# A minibinder at the surface of a TfuA-related protein

The starting design is a 66-residue minibinder modelled against the TfuA-related McrA-glycine thioamidation protein from Methanosarcinales.

Target sequence: MEKERRIIIYTGTSITHEDARKILPSADYRPPVRRGNILEAIREEPDVIGIIDGIFFNRAAVGHREILEAIKSGITVFGSASMGALRASELDRHGMIGIGTIYQRYQNETYTSDDEVAVIIDPESCKPLSTPLVNIRETLHKAAAEHLIKPVEESEIVKIARETYYPERNYQKLLEKATEKTILTRERAKELHRYIEGHEVDLKRDDAIKLIKRIKSGAQ

Starting binder: DDIEFIEETEDYLEEEYGYPPTGFEVSRGKMKILNEAISAYRAKGRKMTKEEKREVLREIKRELKR

Computed backbone of the complex, before any changes:
């Protein structure tokens, strides 16, 4: 029998381990990556490492060196969605494989700050307690394309979201502020909120899924 | 060789500051400087000299003080 590939994937916020297992049950799913995790993982001799989620503050953030050491050891390293997208945009010319829209936007400098992907999480479950700016941007753009809001209203509401401290970002508070600033009437804000509940774009999850599917297919 | 230069820079910063800067705003400035230098010398078809590497490191140190 052929040897099964050993795959380690760091996630839990952009996609849950439960949902990720539905796509690729054979992978070893671990919490969001922290500094030193990749160096430790090298000793386990995996064939593949996927980086989706990670801790962003300076002393805890996964290091560039440890990712480069994994690559030098012959491990295939993918990145998408969150920390993985940022690191892949910094290291793709050195062998890290970036996947997804968020990676592409960091690579081409459309995104220049990790604030785009920042969320506050429940430390026990790793579930997000705020809405990432990238998801807000895509959802409001879709709403504007479907004529629920005008382009100028989209721009103004995105500005409110961007100026809101990232742990406080959620659609209810965002739309309350849009009403207070007379960008939307109370009635239109309610209509937009109902639309969002059924049509939210989750770009972080979409890119996480792309990474997992890419690993499943064995493509590089 | 390019990976070796990145690793040497990380080692120096860890010794100098007690941790390599891997947080978001600081690491982006550092990595941008490193990658631009590497790309510029790849475009010229040659490796950086030791002095050119030292100049890149000085630029990174200036960025870290911001």
């Amino acid at each position: 029998m052929e040897k099964e590939r050993r795959i380690i994937i760091y996630t839990g916020t952009s996609i849950t381990h439960e949902d990720a297992r539905k796509i690729l049950p054979s992978a070893d799913y671990r919490p969001p990556v922290r500094r030193g995790n990749i160096l430790e993982a090298i000793r386990e001799e995996p064939d593949v490492i996927g980086i989706i989620d990670g801790i962003f503050f300076n002393r805890a953030a996964v290091g560039h060196r440890e990712i480069l050491e994994a690559i030098k050891s012959g491990i295939t390293v993918f990145g998408s969605a969150s920390m993985g997208a940022l690191r892949a945009s910094e290291l793709d010319r050195h062998g890290m494989i970036g996947i997804g829209t968020i990676y592409q936007r960091y690579q081409n400098e459309t995104y220049t700050s990790d604030d785009e992907v920042a969320v506050i999480i429940d430390p026990e479950s790793c579930k997000p307690l705020s809405t990432p700016l990238v998801n807000i941007r895509e959802t409001l753009h879709k709403a504007a394309a479907e004529h629920l809001i005008k382009p100028v209203e989209e721009s103004e509401i995105v500005k409110i979201a961007r100026e809101t401290y990232y742990p406080e970002r959620n659609y209810q508070k965002l739309l309350e502020k849009a009403t207070e600033k007379t960008i939307l009437t109370r009635e239109r804000a309610k209509e937009l909120h109902r639309y969002i509940e059924g049509h939210e774009v989750d770009l972080k999850r979409d890119d996480a899924i792309k990474l997992i599917k890419r690993i499943k297919s064995g493509a590089q | 060789d390019d990976i070796e230069f990145i690793e040497e820079t990380e080692d120096y910063l860890e010794e100098e500051y007690g941790y390599p800067p891997t947080g978001f705003e600081v690491s982006r400035g550092k990595m941008k400087i490193l990658n631009e230098a590497i790309s510029a010398y790849r475009a010229k078809g040659r490796k950086m000299t030791k002095e050119e590497k030292r100049e890149v490191l000085r630029e990174i140190k200036r960025e870290l003080k911001r």

The binder's first helix lies against target Arg65, Leu68 and Lys72. A loop passes target Asn58 and Arg59, and the second helix crosses target Glu90, Arg93 and His94. All structures and binding effects here are computed, not measured.

Each mutant is built on the best design so far, the incumbent, and compared with it. Residues belong to the binder unless identified as the target's.

## The second helix beside target His94

Q: Does Asn35 to Ala improve or worsen binding?

A: It worsens predicted binding. Asn35 hydrogen-bonds to target His94 and the backbone of target Glu90. Alanine's methyl group can make neither bond, which may explain why the mutant has no reliable placement.

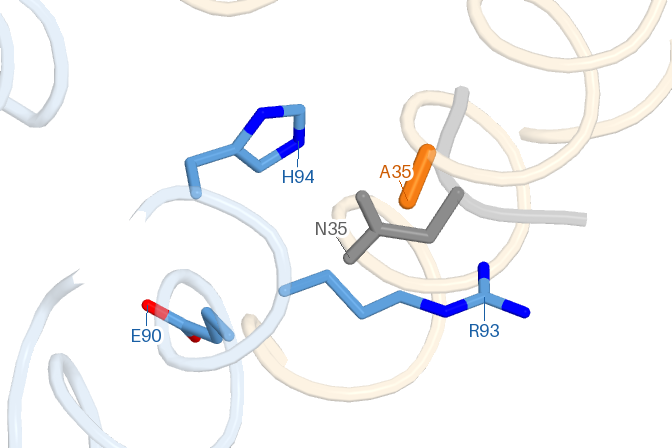
Asn35 to Ala, with the old side chain gray, the new one orange, and target Glu90, Arg93 and His94 blue. The close-ups each come from a single predicted structure, whose polar contacts are dashed; some don't hold up in repeat predictions, and the text doesn't count them.

Q: Would the Asn35 to Glu mutant outcompete the incumbent?

A: No, it is predicted to lose, and its position is uncertain. Glutamate is polar, but it is longer than asparagine and cannot donate a hydrogen bond to the target backbone. Both replacements suggest that the amide matters.

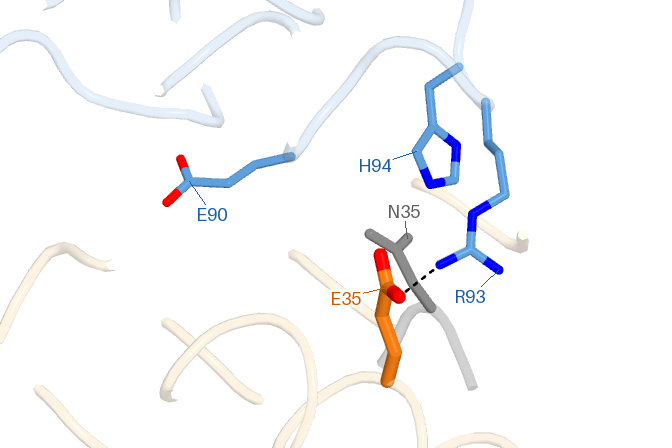
Asn35 to Glu beside target Glu90, Arg93 and His94.

Q: Is Arg42 to Ile an upgrade?

A: No, it is a predicted downgrade, with no dependable bound model. Arg42 only grazes target Arg93 and His94, so direct contacts do not explain the loss.

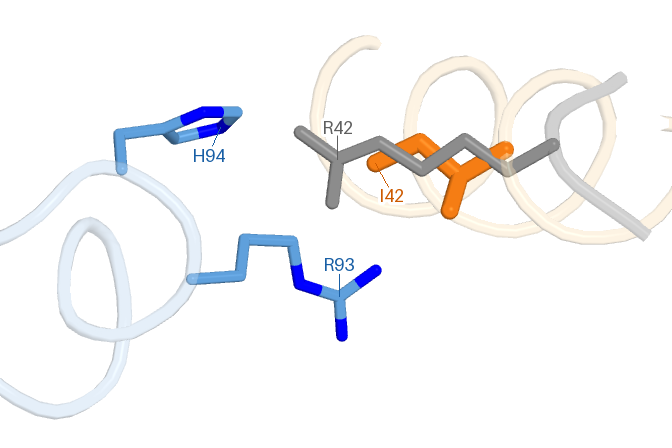
Arg42 to Ile, laid onto the earlier pose, near target Arg93 and His94.

## Across both helices

Q: Does Glu7 to Met damage binding?

A: It doesn't; predicted binding improves. Glu7 forms a salt bridge with target Lys72 but sits near the like charge of target Glu69. Methionine gives up the bridge and rests against target Arg65 and Glu69, probably relieving repulsion. This mutant becomes the incumbent.

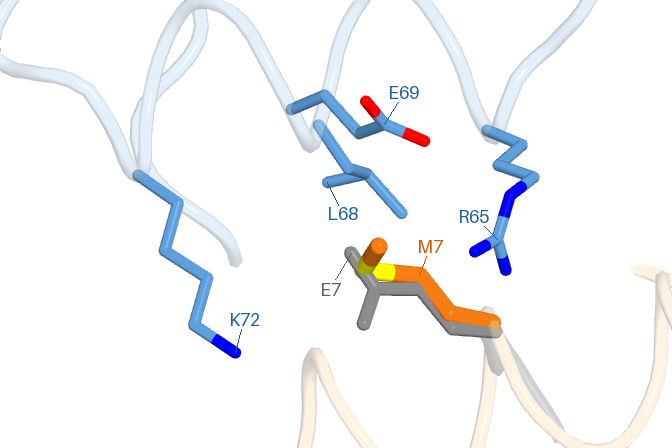
Glu7 to Met among target Arg65, Leu68, Glu69 and Lys72.

Q: Do Phe24 to Asp, Arg28 to Leu, Lys30 to Met and Lys32 to Ala together improve or worsen binding?

A: They greatly worsen predicted binding, leaving no trustworthy placement. An acid replaces the ring beside target Leu86 and Asp114, while side chains bonding to target Ser89, His64 and Glu109 become nonpolar. Any of these changes could contribute.

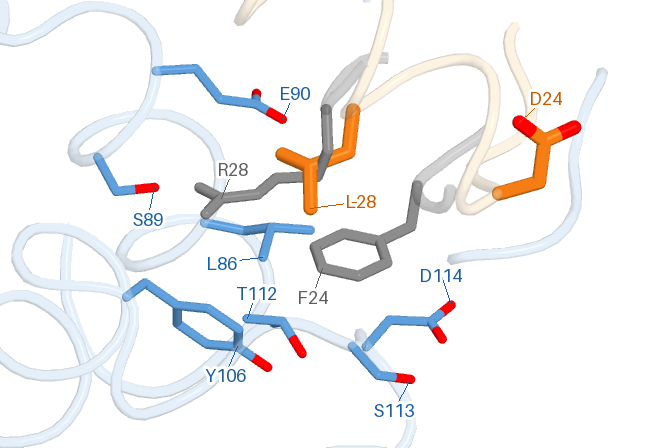
Arg28 to Leu and Phe24 to Asp, laid onto the earlier pose, near target Leu86, Ser89 and Asp114.

Q: Would Phe24 to His outcompete the incumbent?

A: Plausibly not; they are predicted to be evenly matched, and Phe24 stays. Histidine keeps contact with target Asp114 and trades target Leu86, Thr112 and Ser113 for target Phe56 and Met83, while some binder loop contacts disappear. Another flat ring seems tolerable here.

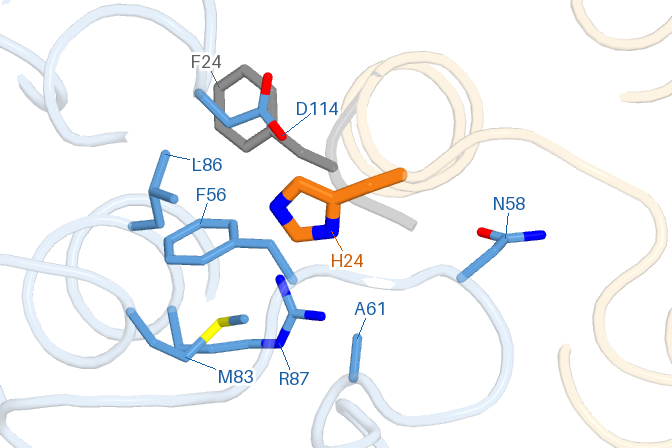
Phe24 to His among target Phe56, Met83, Leu86 and Asp114.

Q: Is combining Ile3 to Leu, Glu4 to Tyr, Ser27 to Thr and Lys30 to Glu an upgrade?

A: No, it is a large predicted downgrade, and how it would sit is unclear. Tyrosine cannot keep Glu4's salt bridge to target Lys72. Hydrogen bonds from Ser27 to target Glu90 and Lys30 to target His64 may also suffer.

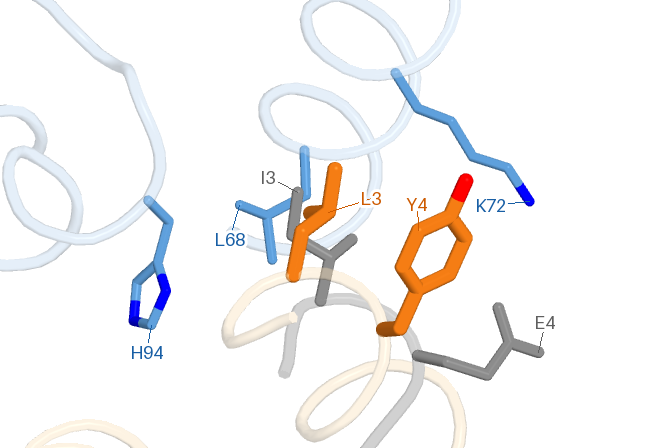
Ile3 to Leu and Glu4 to Tyr near target Leu68, Lys72 and His94.

Q: Do Ile3 to Arg, Ile6 to Val, Thr9 to Ala and Lys30 to Phe damage binding?

A: They don't; computed binding improves, and all four carry forward. Arg3 keeps contact with target Leu68 and adds target His94, Val6 retains both, and Ala9 has no steady partner. Phe30 packs against target His64 in place of a hydrogen bond, while Glu10 gains bonds to the backbone of target His64 and Arg65. A snugger fit there may help, though no substitution is isolated.

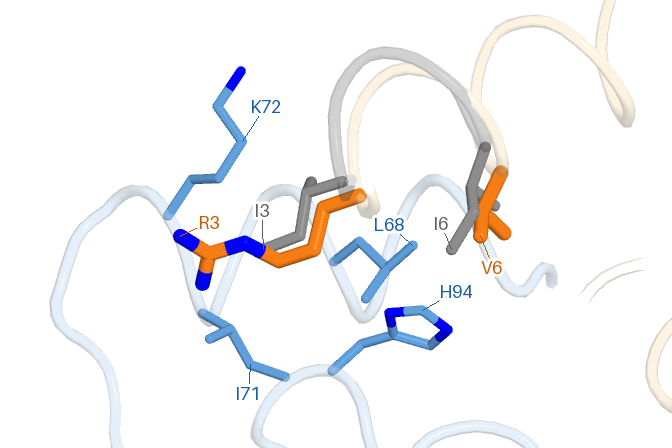
Ile3 to Arg and Ile6 to Val beside target Leu68, Ile71, Lys72 and His94.

Q: Do Ser27 to Asn, Arg28 to Asp, Met31 to His and Glu36 to Asp improve or worsen binding?

A: They sharply worsen modelled binding, and no convincing arrangement emerges. Ser27, Arg28 and Met31 all contact target Glu90, whereas Glu36 is peripheral. Reshaping that cluster while reversing a charge beside an acid is a plausible cause.

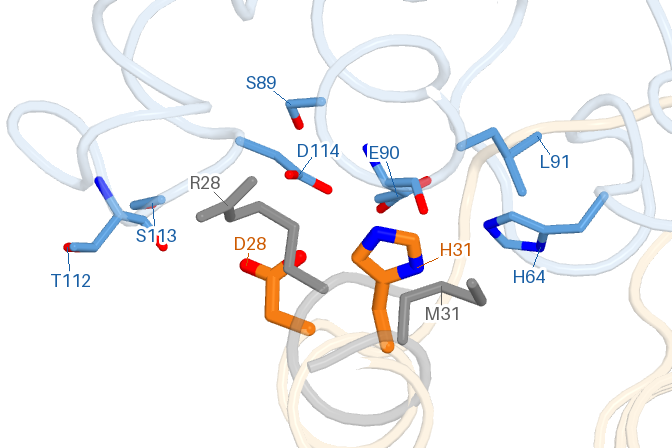
Arg28 to Asp and Met31 to His, laid onto the earlier pose, near target His64, Ser89 and Glu90.

## The loop and its flanking helices

Q: Would Pro21 to Ala with Gly29 to Ile outcompete the incumbent?

A: Yes, by a wide predicted margin, and it becomes the incumbent. Neither position engages the target much, before or after. Elsewhere, Pro20 replaces Tyr19 against target Asn58 and Arg59, and Glu10 reaches target Gly63. Removing proline may let the loop settle, and replacing glycine may steady the helix, but their contributions cannot be separated.

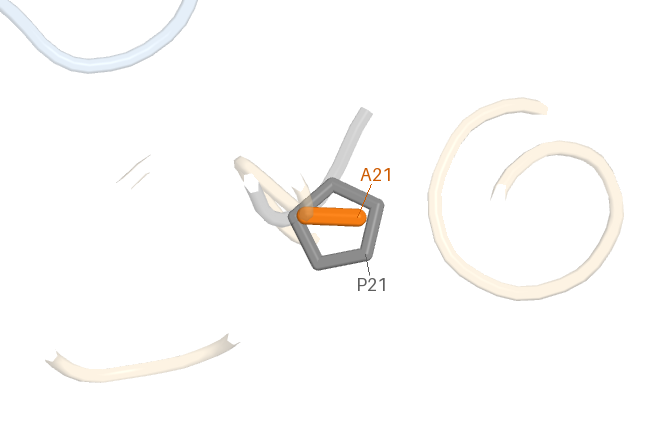
Pro21 to Ala, with no target residue near enough to draw.

Q: Is combining Glu14 to Val, Ser27 to Gly, Phe30 to Ile and Ile38 to Phe an upgrade?

A: No, it is a steep computed downgrade. Gone are Glu14's salt bridge to target Arg35, Ser27's hydrogen bonds to target Arg87 and Glu90, and Phe30's packing against target His64. Closer contact between Phe38 and target His94 apparently cannot compensate.

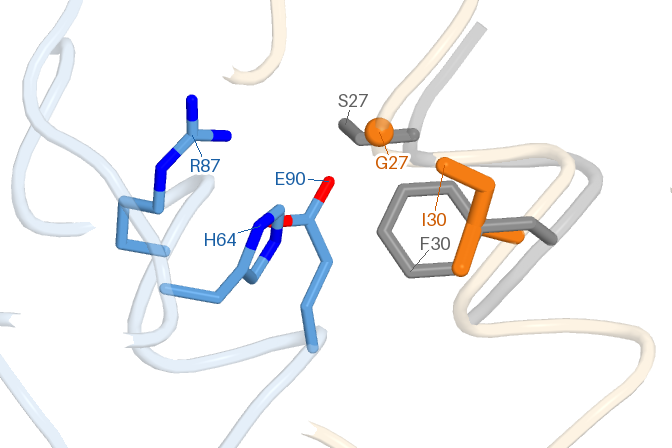
Ser27 to Gly and Phe30 to Ile beside target His64, Arg87 and Glu90.

Q: Do Ala21 to Ile and Thr22 to Ser damage binding?

A: They do; predicted binding suffers badly. Position 21 remains marginal. Ser22 keeps hydrogen bonds but loses threonine's packing against target Ala61, Val62 and Gly63. The missing methyl group may matter, although the bulkier Ile21 could also shift the loop.

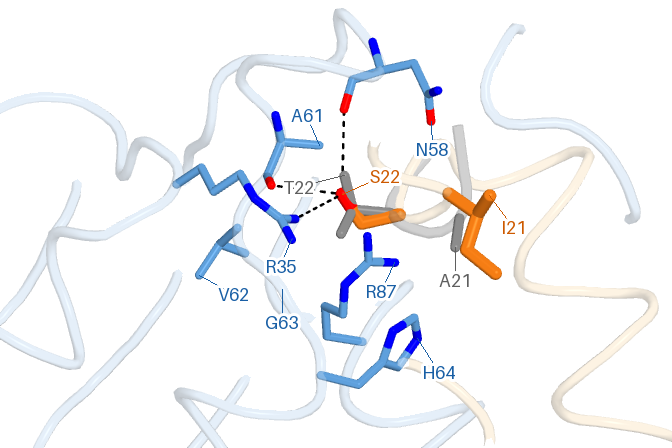
Thr22 to Ser and Ala21 to Ile near target Asn58, Ala61, Val62 and Gly63.

Q: Do Tyr19 to Arg, Thr22 to Ser, Phe30 to Met and Lys47 to Pro improve or worsen binding?

A: They make expected binding much worse. Ser22 loses packing against target Val62 and Gly63 and a bond to the backbone of target Asn58. Met30 still meets target His64, while Arg19 and Pro47 lack steady partners. A looser loop is one possible cause.

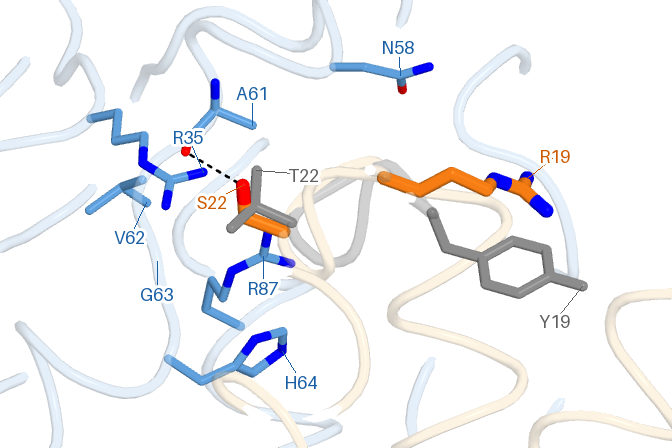
Thr22 to Ser and Tyr19 to Arg near target Asn58, Ala61, Val62 and Gly63.

Q: Would a mutant with Thr22 to His, Lys32 to Arg, Asn35 to Asp and Arg42 to Lys outcompete the incumbent?

A: No, it is expected to lose heavily. His22 merely brushes target Asn58, Arg32 drops the salt bridge to target Glu109, and Asp35 loses the bond to target Glu90's backbone. Lys42 makes no lasting contact. Several separate losses probably add up.

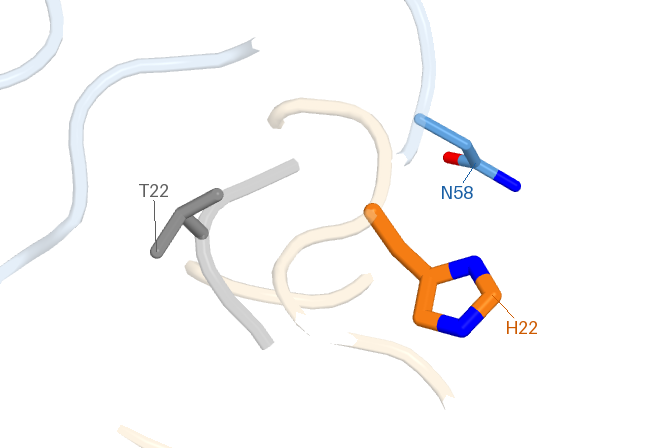
Thr22 to His near target Asn58, with the old binder laid onto the new pose.

## Around target Arg87 and Glu90

Q: Is combining Phe24 to Met, Ser27 to Tyr, Arg28 to Thr and Met31 to Tyr an upgrade?

A: No, it is a major predicted downgrade, without a credible bound structure. Two large tyrosines may crowd the space Ser27 and Met31 occupy beside target Glu90. The mutant also gives up Phe24's ring and Arg28's reach to target Thr112.

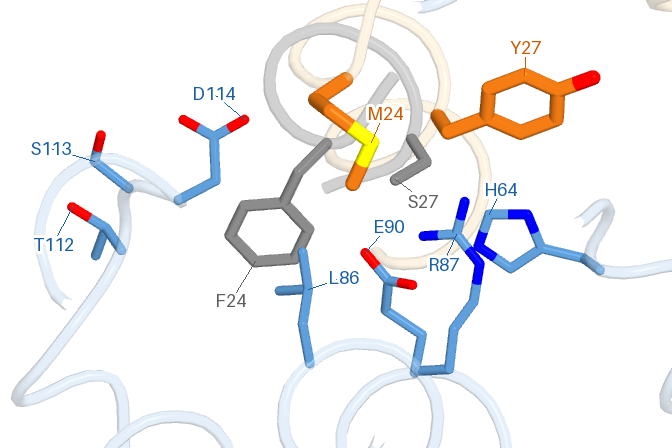
Phe24 to Met and Ser27 to Tyr near target Leu86, Arg87, Glu90 and Asp114.

Q: Do Met7 to Trp, Glu10 to Leu, Thr22 to Glu and Ser27 to Leu damage binding?

A: They do; computed binding suffers severely, and the placement is unreliable. Leucine side chains cannot reproduce Glu10's hydrogen bonds to target His64 and Arg65, or Ser27's to target Arg87 and Glu90. The larger Trp7 and Glu22 may also fit poorly.

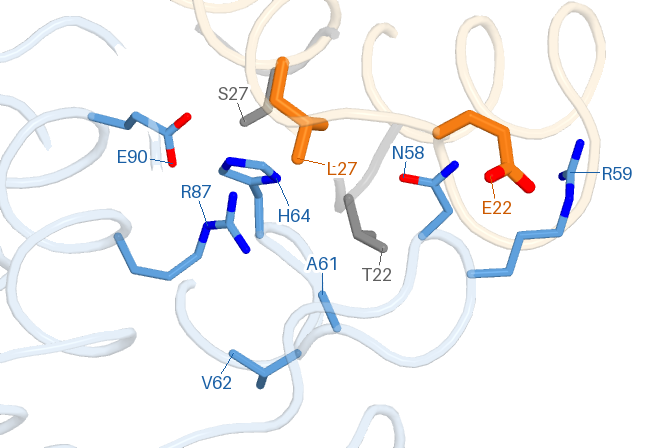
Thr22 to Glu and Ser27 to Leu, laid onto the earlier pose, near target Asn58, Ala61, Arg87 and Glu90.

Q: Does Arg28 to Asn improve or worsen binding?

A: It greatly worsens predicted binding. Arg28 lies against target Thr112 and hydrogen-bonds to its backbone, whereas asparagine scarcely reaches it. This lone substitution suggests that arginine's length, and perhaps its charge on an acidic surface, matters.

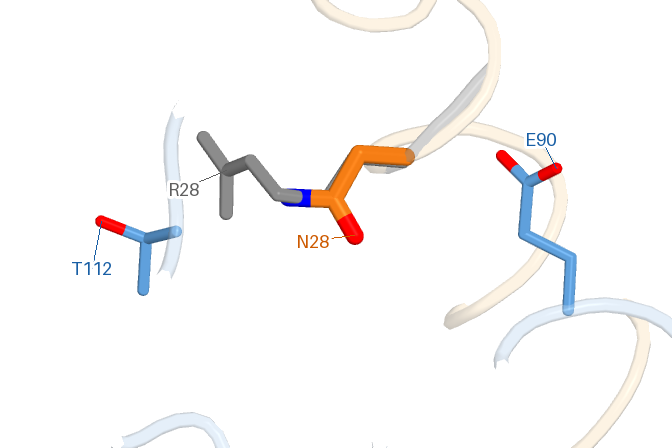
Arg28 to Asn beside target Glu90 and Thr112.

Q: Would Thr22 to Ser with Ile33 to Thr outcompete the incumbent?

A: No, it is predicted to lose. Ser22 again sheds packing against target Ala61, Val62 and Gly63, and Phe24 leaves target Leu86, Glu90 and Tyr106. Position 33 has no steady target contact, which points toward Ser22, though an effect on folding remains possible.

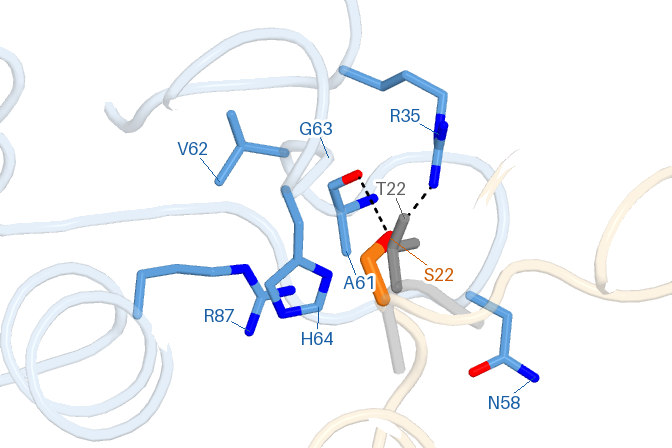
Thr22 to Ser among target Arg35, Ala61, Val62, Gly63 and Arg87.

## The whole interface

The best design carries Ile3 to Arg, Ile6 to Val, Glu7 to Met, Thr9 to Ala, Pro21 to Ala, Gly29 to Ile and Lys30 to Phe. Its interface is confidently modelled, and its predicted binding is far better than the starting design's.

Final binder: DDREFVMEAEDYLEEEYGYPATGFEVSRIFMKILNEAISAYRAKGRKMTKEEKREVLREIKRELKR

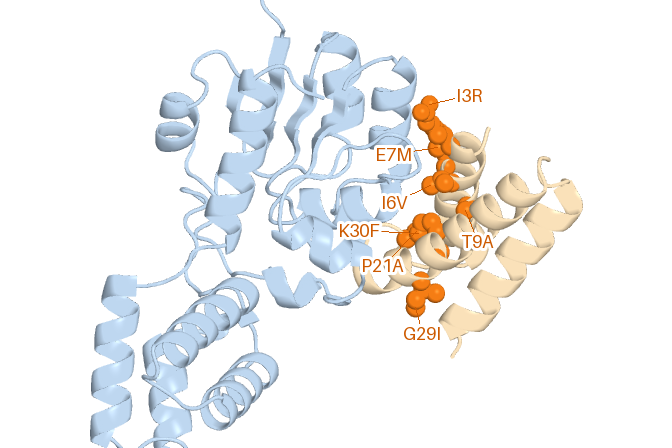
The final complex, with the target pale blue, the binder pale orange and side chains changed from the start as orange spheres.

On the first helix, the predictions favor uncharged Met7 over an acid beside target Glu69. The best design keeps acids where they have partners: Glu4, Asp11 and Glu14 pair with target Lys72, Arg65 and Arg35, and Glu10 bonds to target His64. In the loop, the predictions favor Thr22, which both packs and hydrogen-bonds; every mutant replacing it fares worse, though always alongside other substitutions. Ala21 and Ile29 help as a pair, probably by shaping the binder.

On the second helix, the clearest support is for long, positive Arg28 and the amide of Asn35, with Arg42 preferred over isoleucine for unclear reasons. More tentatively, the predictions favor a ring at 24, a small hydroxyl at 27, hydrophobic packing at 30 and 31, and lysine at 32. They argue against shortening Arg28, removing side chains that bond to the target's backbone, and adding bulk or negative charge beside target Glu90.